# Side-chain changes in a nanobody against a phosphohistidine phosphatase

The target is a phosphohistidine phosphatase from Cytophagales.

Target sequence: MKTLYLMRHAKSSWSFDDLSDEQRPLNERGRTDAPRMGQALAERNIKLDLLLASTAVRSLTTAALVAKELEYQHDKIVVRPDIYHADPMTLLRVVRESPDEAQSVLLVGHNPGITELANLLSPSPLSEEMPTAAIVCLHFQVERWAEADTQNAEFYFFDCPRDSN

Starting nanobody, numbered sequentially along the chain: QVQLVESGGGLVQAGGSLRLSCAASGSISSLNTMGWYRQAPGKERELVAAITSSGGTMYADSVKGRFTISRDNAKNTVYLQMNSLKPEDTAVYYCNFDNIIIRGGYAAVYFYWGKGTPVTVSS

All structures and binding changes described here are computed predictions, not measurements.

## 1. Position 106

The first mutant changes Y to L at position 106 in CDR3, where the tyrosine lies against target K76 and V78. The modelled interaction stays about the same, so the starting design remains the running best. Leucine covers the same residues, suggesting that the ring and hydroxyl are dispensable.

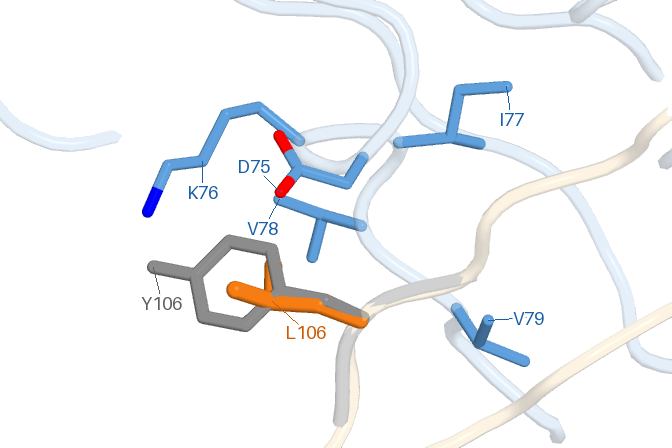
Y to L at position 106 beside target K76 and V78, with the old side chain gray, the new one orange and target residues blue. Here and below, any dashes link polar atoms that lie close in one sampled model; only those that persist from model to model count as bonds in the text.

## 2. Position 109

V109 in CDR3 rests on target L60 and A64. Changing V to A at position 109 leaves the modelled interaction essentially level, and valine stays. Alanine only grazes A64, so valine's extra hydrophobic contact apparently adds little.

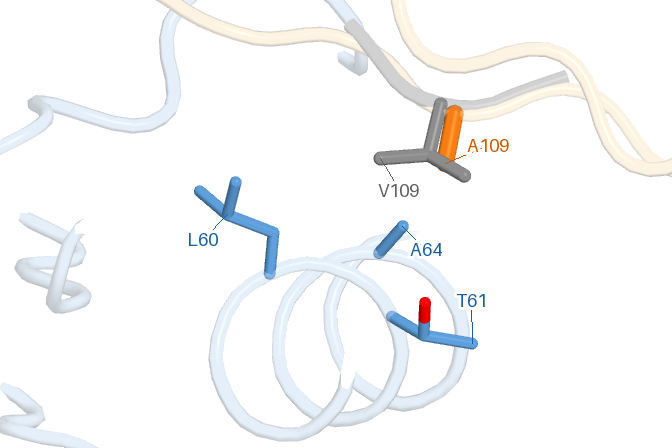
V to A at position 109, near target L60, T61 and A64.

## 3. Positions 98, 100 and 105

This mutant changes D to R at position 98, I to H at position 100 and G to N at position 105, all in CDR3. D98 forms a salt bridge with target R31, I100 touches target V57, and G105 hydrogen-bonds backbone to backbone with target V79.

The modelled interaction gets much weaker, and the changes are dropped. The binder cannot be placed reliably, so its new contacts are unknown. An arginine facing target R31 could be repulsive, but no single change can be blamed.

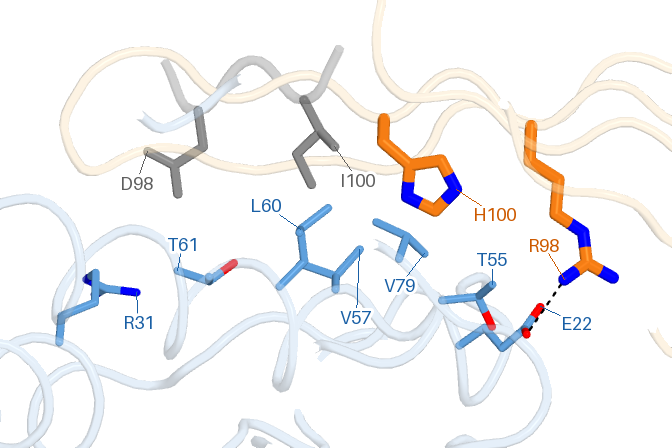
I to H at position 100 and D to R at position 98, with target R31, V57 and L60.

## 4. Position 54

In CDR2, S54 hydrogen-bonds to target Q23. With S to L at position 54, the modelled interaction hardly moves, and serine is retained. Leucine lies against Q23 instead, perhaps replacing the hydrogen bond with packing of similar worth.

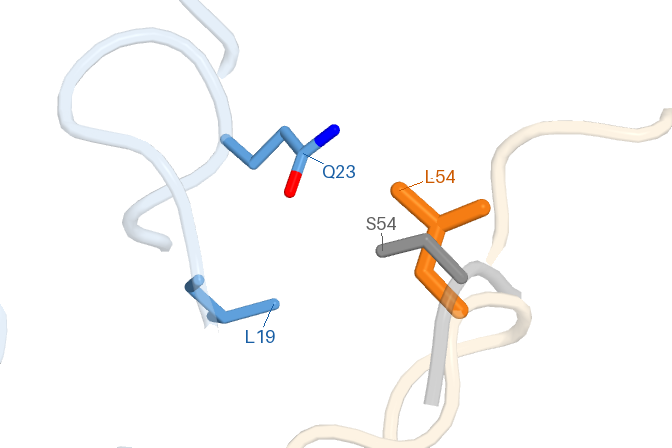
S to L at position 54, beside target L19 and Q23.

## 5. Position 57

Next comes T to V at position 57, whose backbone hydrogen-bonds to that of target D17. The modelled interaction is about as strong as before, and the running best stands. Valine merely brushes target S15, F16 and D17, so the backbone bond seems expendable.

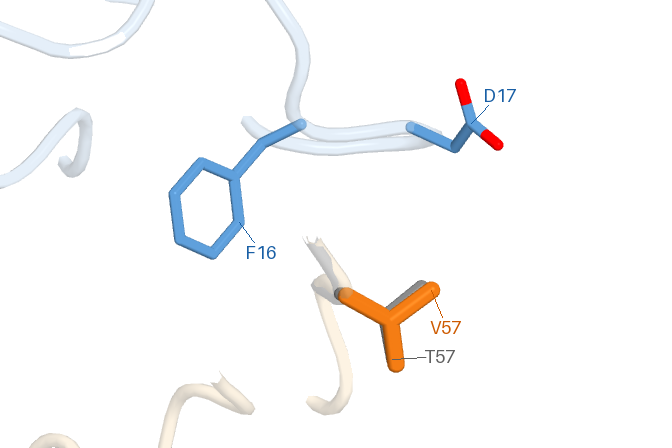
T to V at position 57, near target F16 and D17.

## 6. Positions 56, 58 and 100

The changes are G to A at position 56, M to N at position 58 and I to F at position 100. G56 skims the target loop from F16 to L19, M58 contacts target S15 and F16, and I100 touches target V57.

The modelled interaction gets stronger, making this the running best. A56 settles against target F16 and L19, N58 keeps methionine's partners, and F100 reaches target L60 as well as V57. Binder Y37 switches its hydrogen bond from target R31 to E28, and binder T57 loses its backbone bond. Fuller hydrophobic packing may explain the gain, though the changes share the credit.

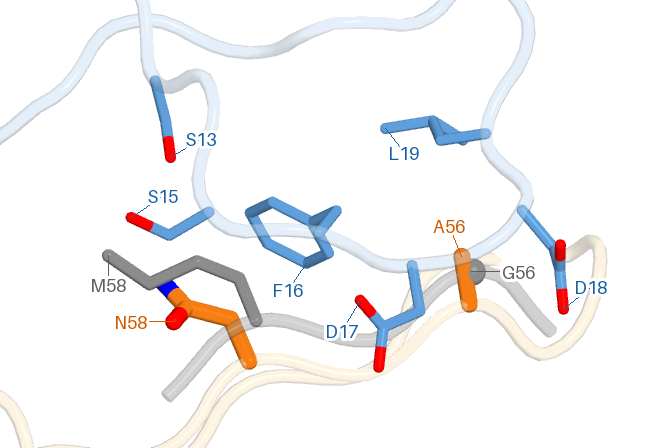
G to A at position 56 and M to N at position 58, along target S15, F16 and L19.

## 7. Position 109

This mutant changes V to L at position 109, where valine meets target L60 and A64. A much weaker modelled interaction results, and valine is kept. Leucine adds contact with target T61, but binder L31 leaves target V57 and binder F100 leaves target L60. Since alanine was tolerated, the likely problem is bulk that pushes neighbouring contacts apart.

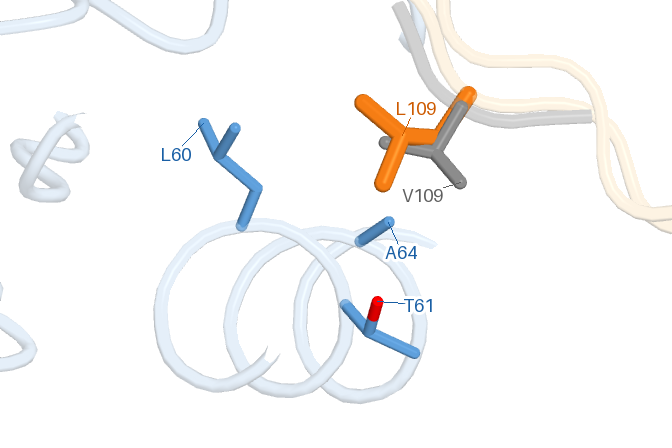
V to L at position 109, against target L60, T61 and A64.

## 8. Position 110

Y110 in CDR3 both touches and hydrogen-bonds to target H74. Changing Y to I at position 110 makes little difference to the modelled interaction, so tyrosine stays. Isoleucine preserves the packing without the hydrogen bond, which therefore seems to matter little.

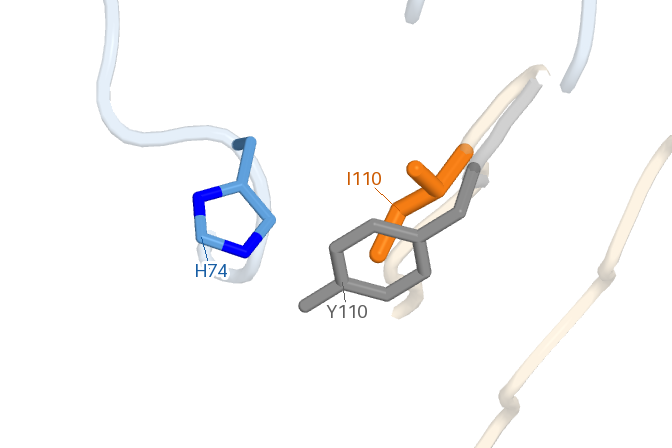
Y to I at position 110, beside target H74.

## 9. Positions 31, 56 and 105

Here the changes are L to T at position 31, A to R at position 56 and G to I at position 105. Binder L31 contacts target V57, A56 sits on target F16 and L19, and G105 pairs with the backbone of target V79.

The modelled interaction weakens sharply, and nothing carries forward. I105 keeps the backbone bond, but T31 has no stable partner and R56 trades its packing for a hydrogen bond to target S20. Binder Y37 also loses target E28, and binder T52 loses target F16. Lost hydrophobic contact is a plausible cause, though the changes cannot be separated.

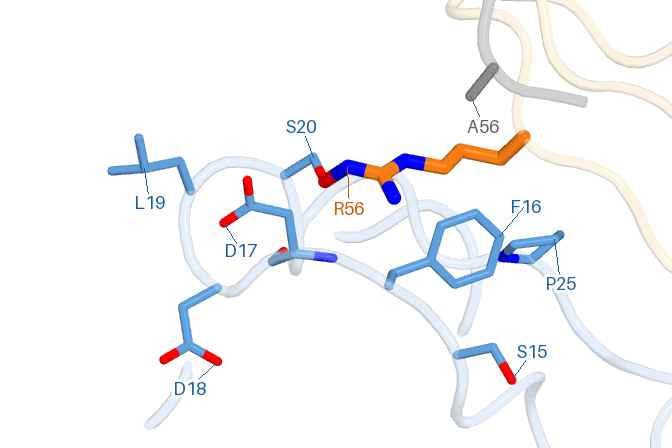
A to R at position 56, near target F16, L19 and S20.

## 10. Position 98

D98 forms the salt bridge with target R31, and this mutant changes D to E at position 98. The modelled interaction gets stronger, and the mutant becomes the running best. Glutamate makes the same bridge, so the contacts alone do not explain the gain. Its extra methylene may let the charges meet more comfortably.

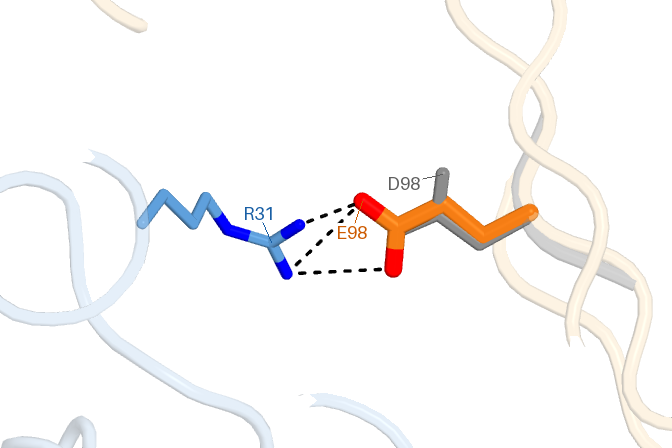
D to E at position 98, facing target R31.

## 11. Position 56

The change is A to Y at position 56, where alanine rests on target F16 and L19. The modelled interaction becomes far weaker, so alanine remains. Tyrosine adds contacts with target S15, Q23, R24 and P25 and hydrogen-bonds to the backbone of target S20. However, binder Y37 loses target E28 and binder A50 loses target F16. The large ring probably makes room by shifting the binder, at a cost that outweighs its new contacts.

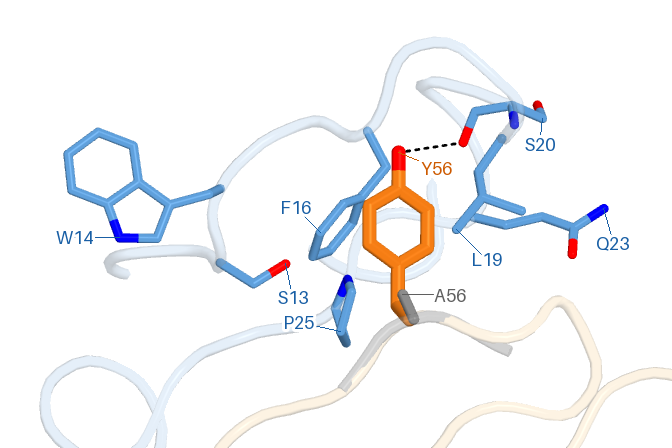
A to Y at position 56 near target F16, L19, S20 and P25, with the old binder laid onto the new pose.

## 12. Position 106

Y106 covers target K76 and V78. After a change of Y to G at position 106, the modelled interaction is much weaker, and the running best stands. Glycine only skims target I77 to V79. Binder I102 gains contact with target L60, while binder Y110 loses its hydrogen bond to target H74. As leucine was tolerated, the position probably needs a substantial side chain to cover the target strand and steady CDR3.

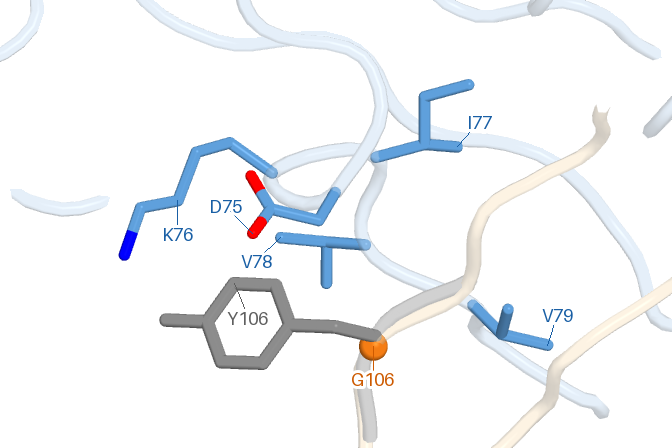
Y to G at position 106, along target K76 to V79.

## 13. Positions 56, 58 and 108

This mutant combines A to G at position 56, N to L at position 58 and A to S at position 108. A56 touches target F16 and L19, N58 touches target S15 and F16, and A108 touches target H74 and D75.

The modelled interaction gets far weaker, and the set is discarded. G56 just brushes L19, L58 moves to target N27, and S108 retains only D75. Binder Y37 and A50 lose target E28 and F16 respectively, and binder E46 nears the like-charged E28. The binder appears to slide off F16, though which change drives this is unclear.

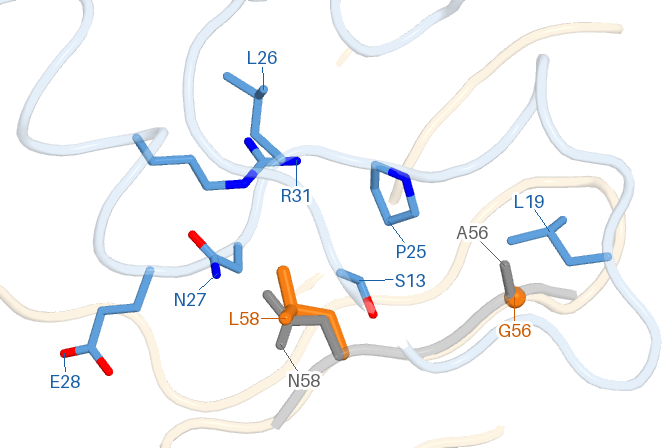
N to L at position 58 and A to G at position 56 near target L19 and N27, with the old binder laid onto the new pose.

## 14. Positions 31, 57 and 109

The changes are L to G at position 31, T to I at position 57 and V to T at position 109. Binder L31 contacts target V57, T57 skims target S15 to D17, and V109 meets target L60 and A64.

The result is a much weaker modelled interaction, and none is kept. G31 loses its contact, I57 grazes F16, and T109 gives up L60 while hydrogen-bonding to the backbone of target H74. Binder Y37 moves from target E28 to R31, binder A50 loses F16, and binder E44 forms a salt bridge with target R36. The new polar contacts apparently cannot repay the lost packing, but no change is isolated.

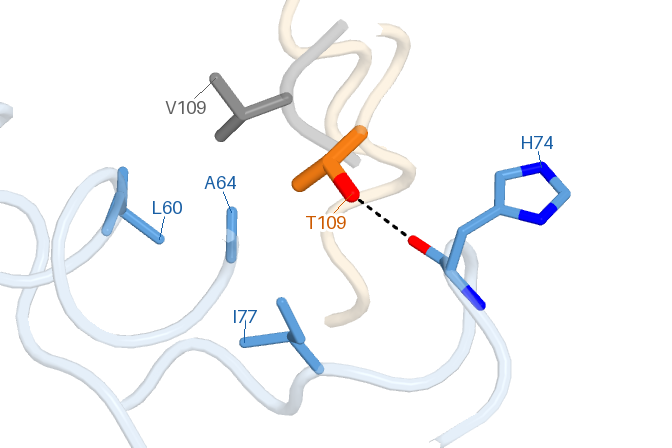
V to T at position 109, among target L60, A64 and H74.

## 15. Position 50

A50 in CDR2 lies against target F16. Changing A to L at position 50 weakens the modelled interaction greatly, so alanine stays. Leucine only grazes target P25, while binder T52 loses F16 and binder Y37 loses its hydrogen bond to target E28. A small residue probably leaves the room that F16 needs.

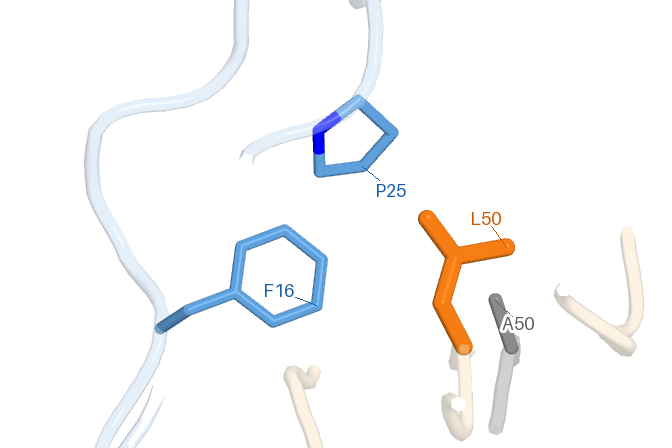
A to L at position 50, near target F16 and P25.

## 16. Position 33

T33 in CDR1 has no lasting contact with the target. With T to I at position 33, the modelled interaction gets stronger, and this mutant becomes the running best. Isoleucine reaches target P25, probably adding hydrophobic contact with the proline ring without displacing its neighbours.

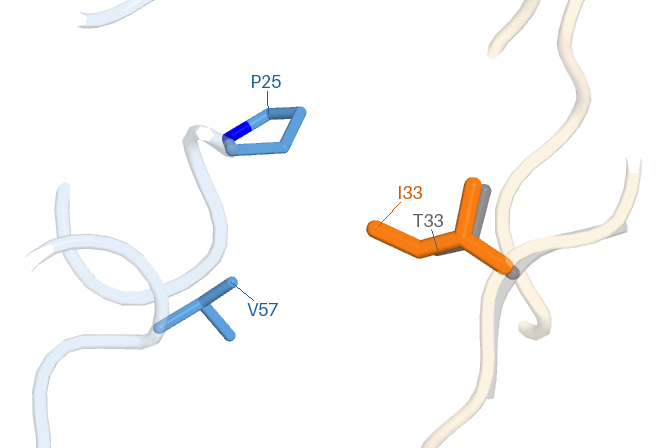
T to I at position 33, near target P25 and V57.

## What this target wants from a binder

The overall best design carries I33, A56, N58, E98 and F100, and its modelled interaction is far stronger than the starting design's.

Final sequence: QVQLVESGGGLVQAGGSLRLSCAASGSISSLNIMGWYRQAPGKERELVAAITSSGATNYADSVKGRFTISRDNAKNTVYLQMNSLKPEDTAVYYCNFENFIIRGGYAAVYFYWGKGTPVTVSS

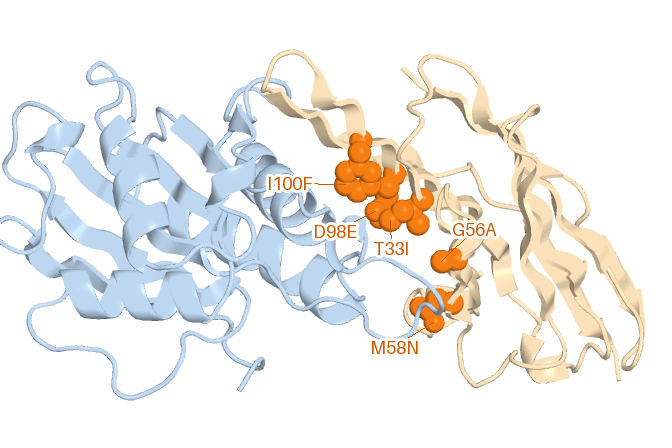
The final complex, with the target pale blue, the binder pale orange and the side chains that differ from the start as orange spheres.

The predictions favor small residues at binder positions 50 and 56, which join T52 and N58 around target F16. They favor glutamate at 98, opposite target R31, and isoleucine at 33, against target P25. Hydrophobic L31 and F100 cover target V57 and L60, and binder Y37 hydrogen-bonds to target E28, though none of these was changed alone.

In CDR3, G105 and A107 pair with the backbone of target V79 and I77, and F111 rests on target T61 and L65. The predictions favor a substantial side chain at 106 and valine or alanine at 109. Positions 54, 57 and 110 each tolerate a nonpolar replacement.

They disfavor bulk at 50, 56 and 109, glycine at 106 and, less certainly, a positive charge at 98. Above all, they disfavor new contacts that cost the binder its hold on target F16 and E28.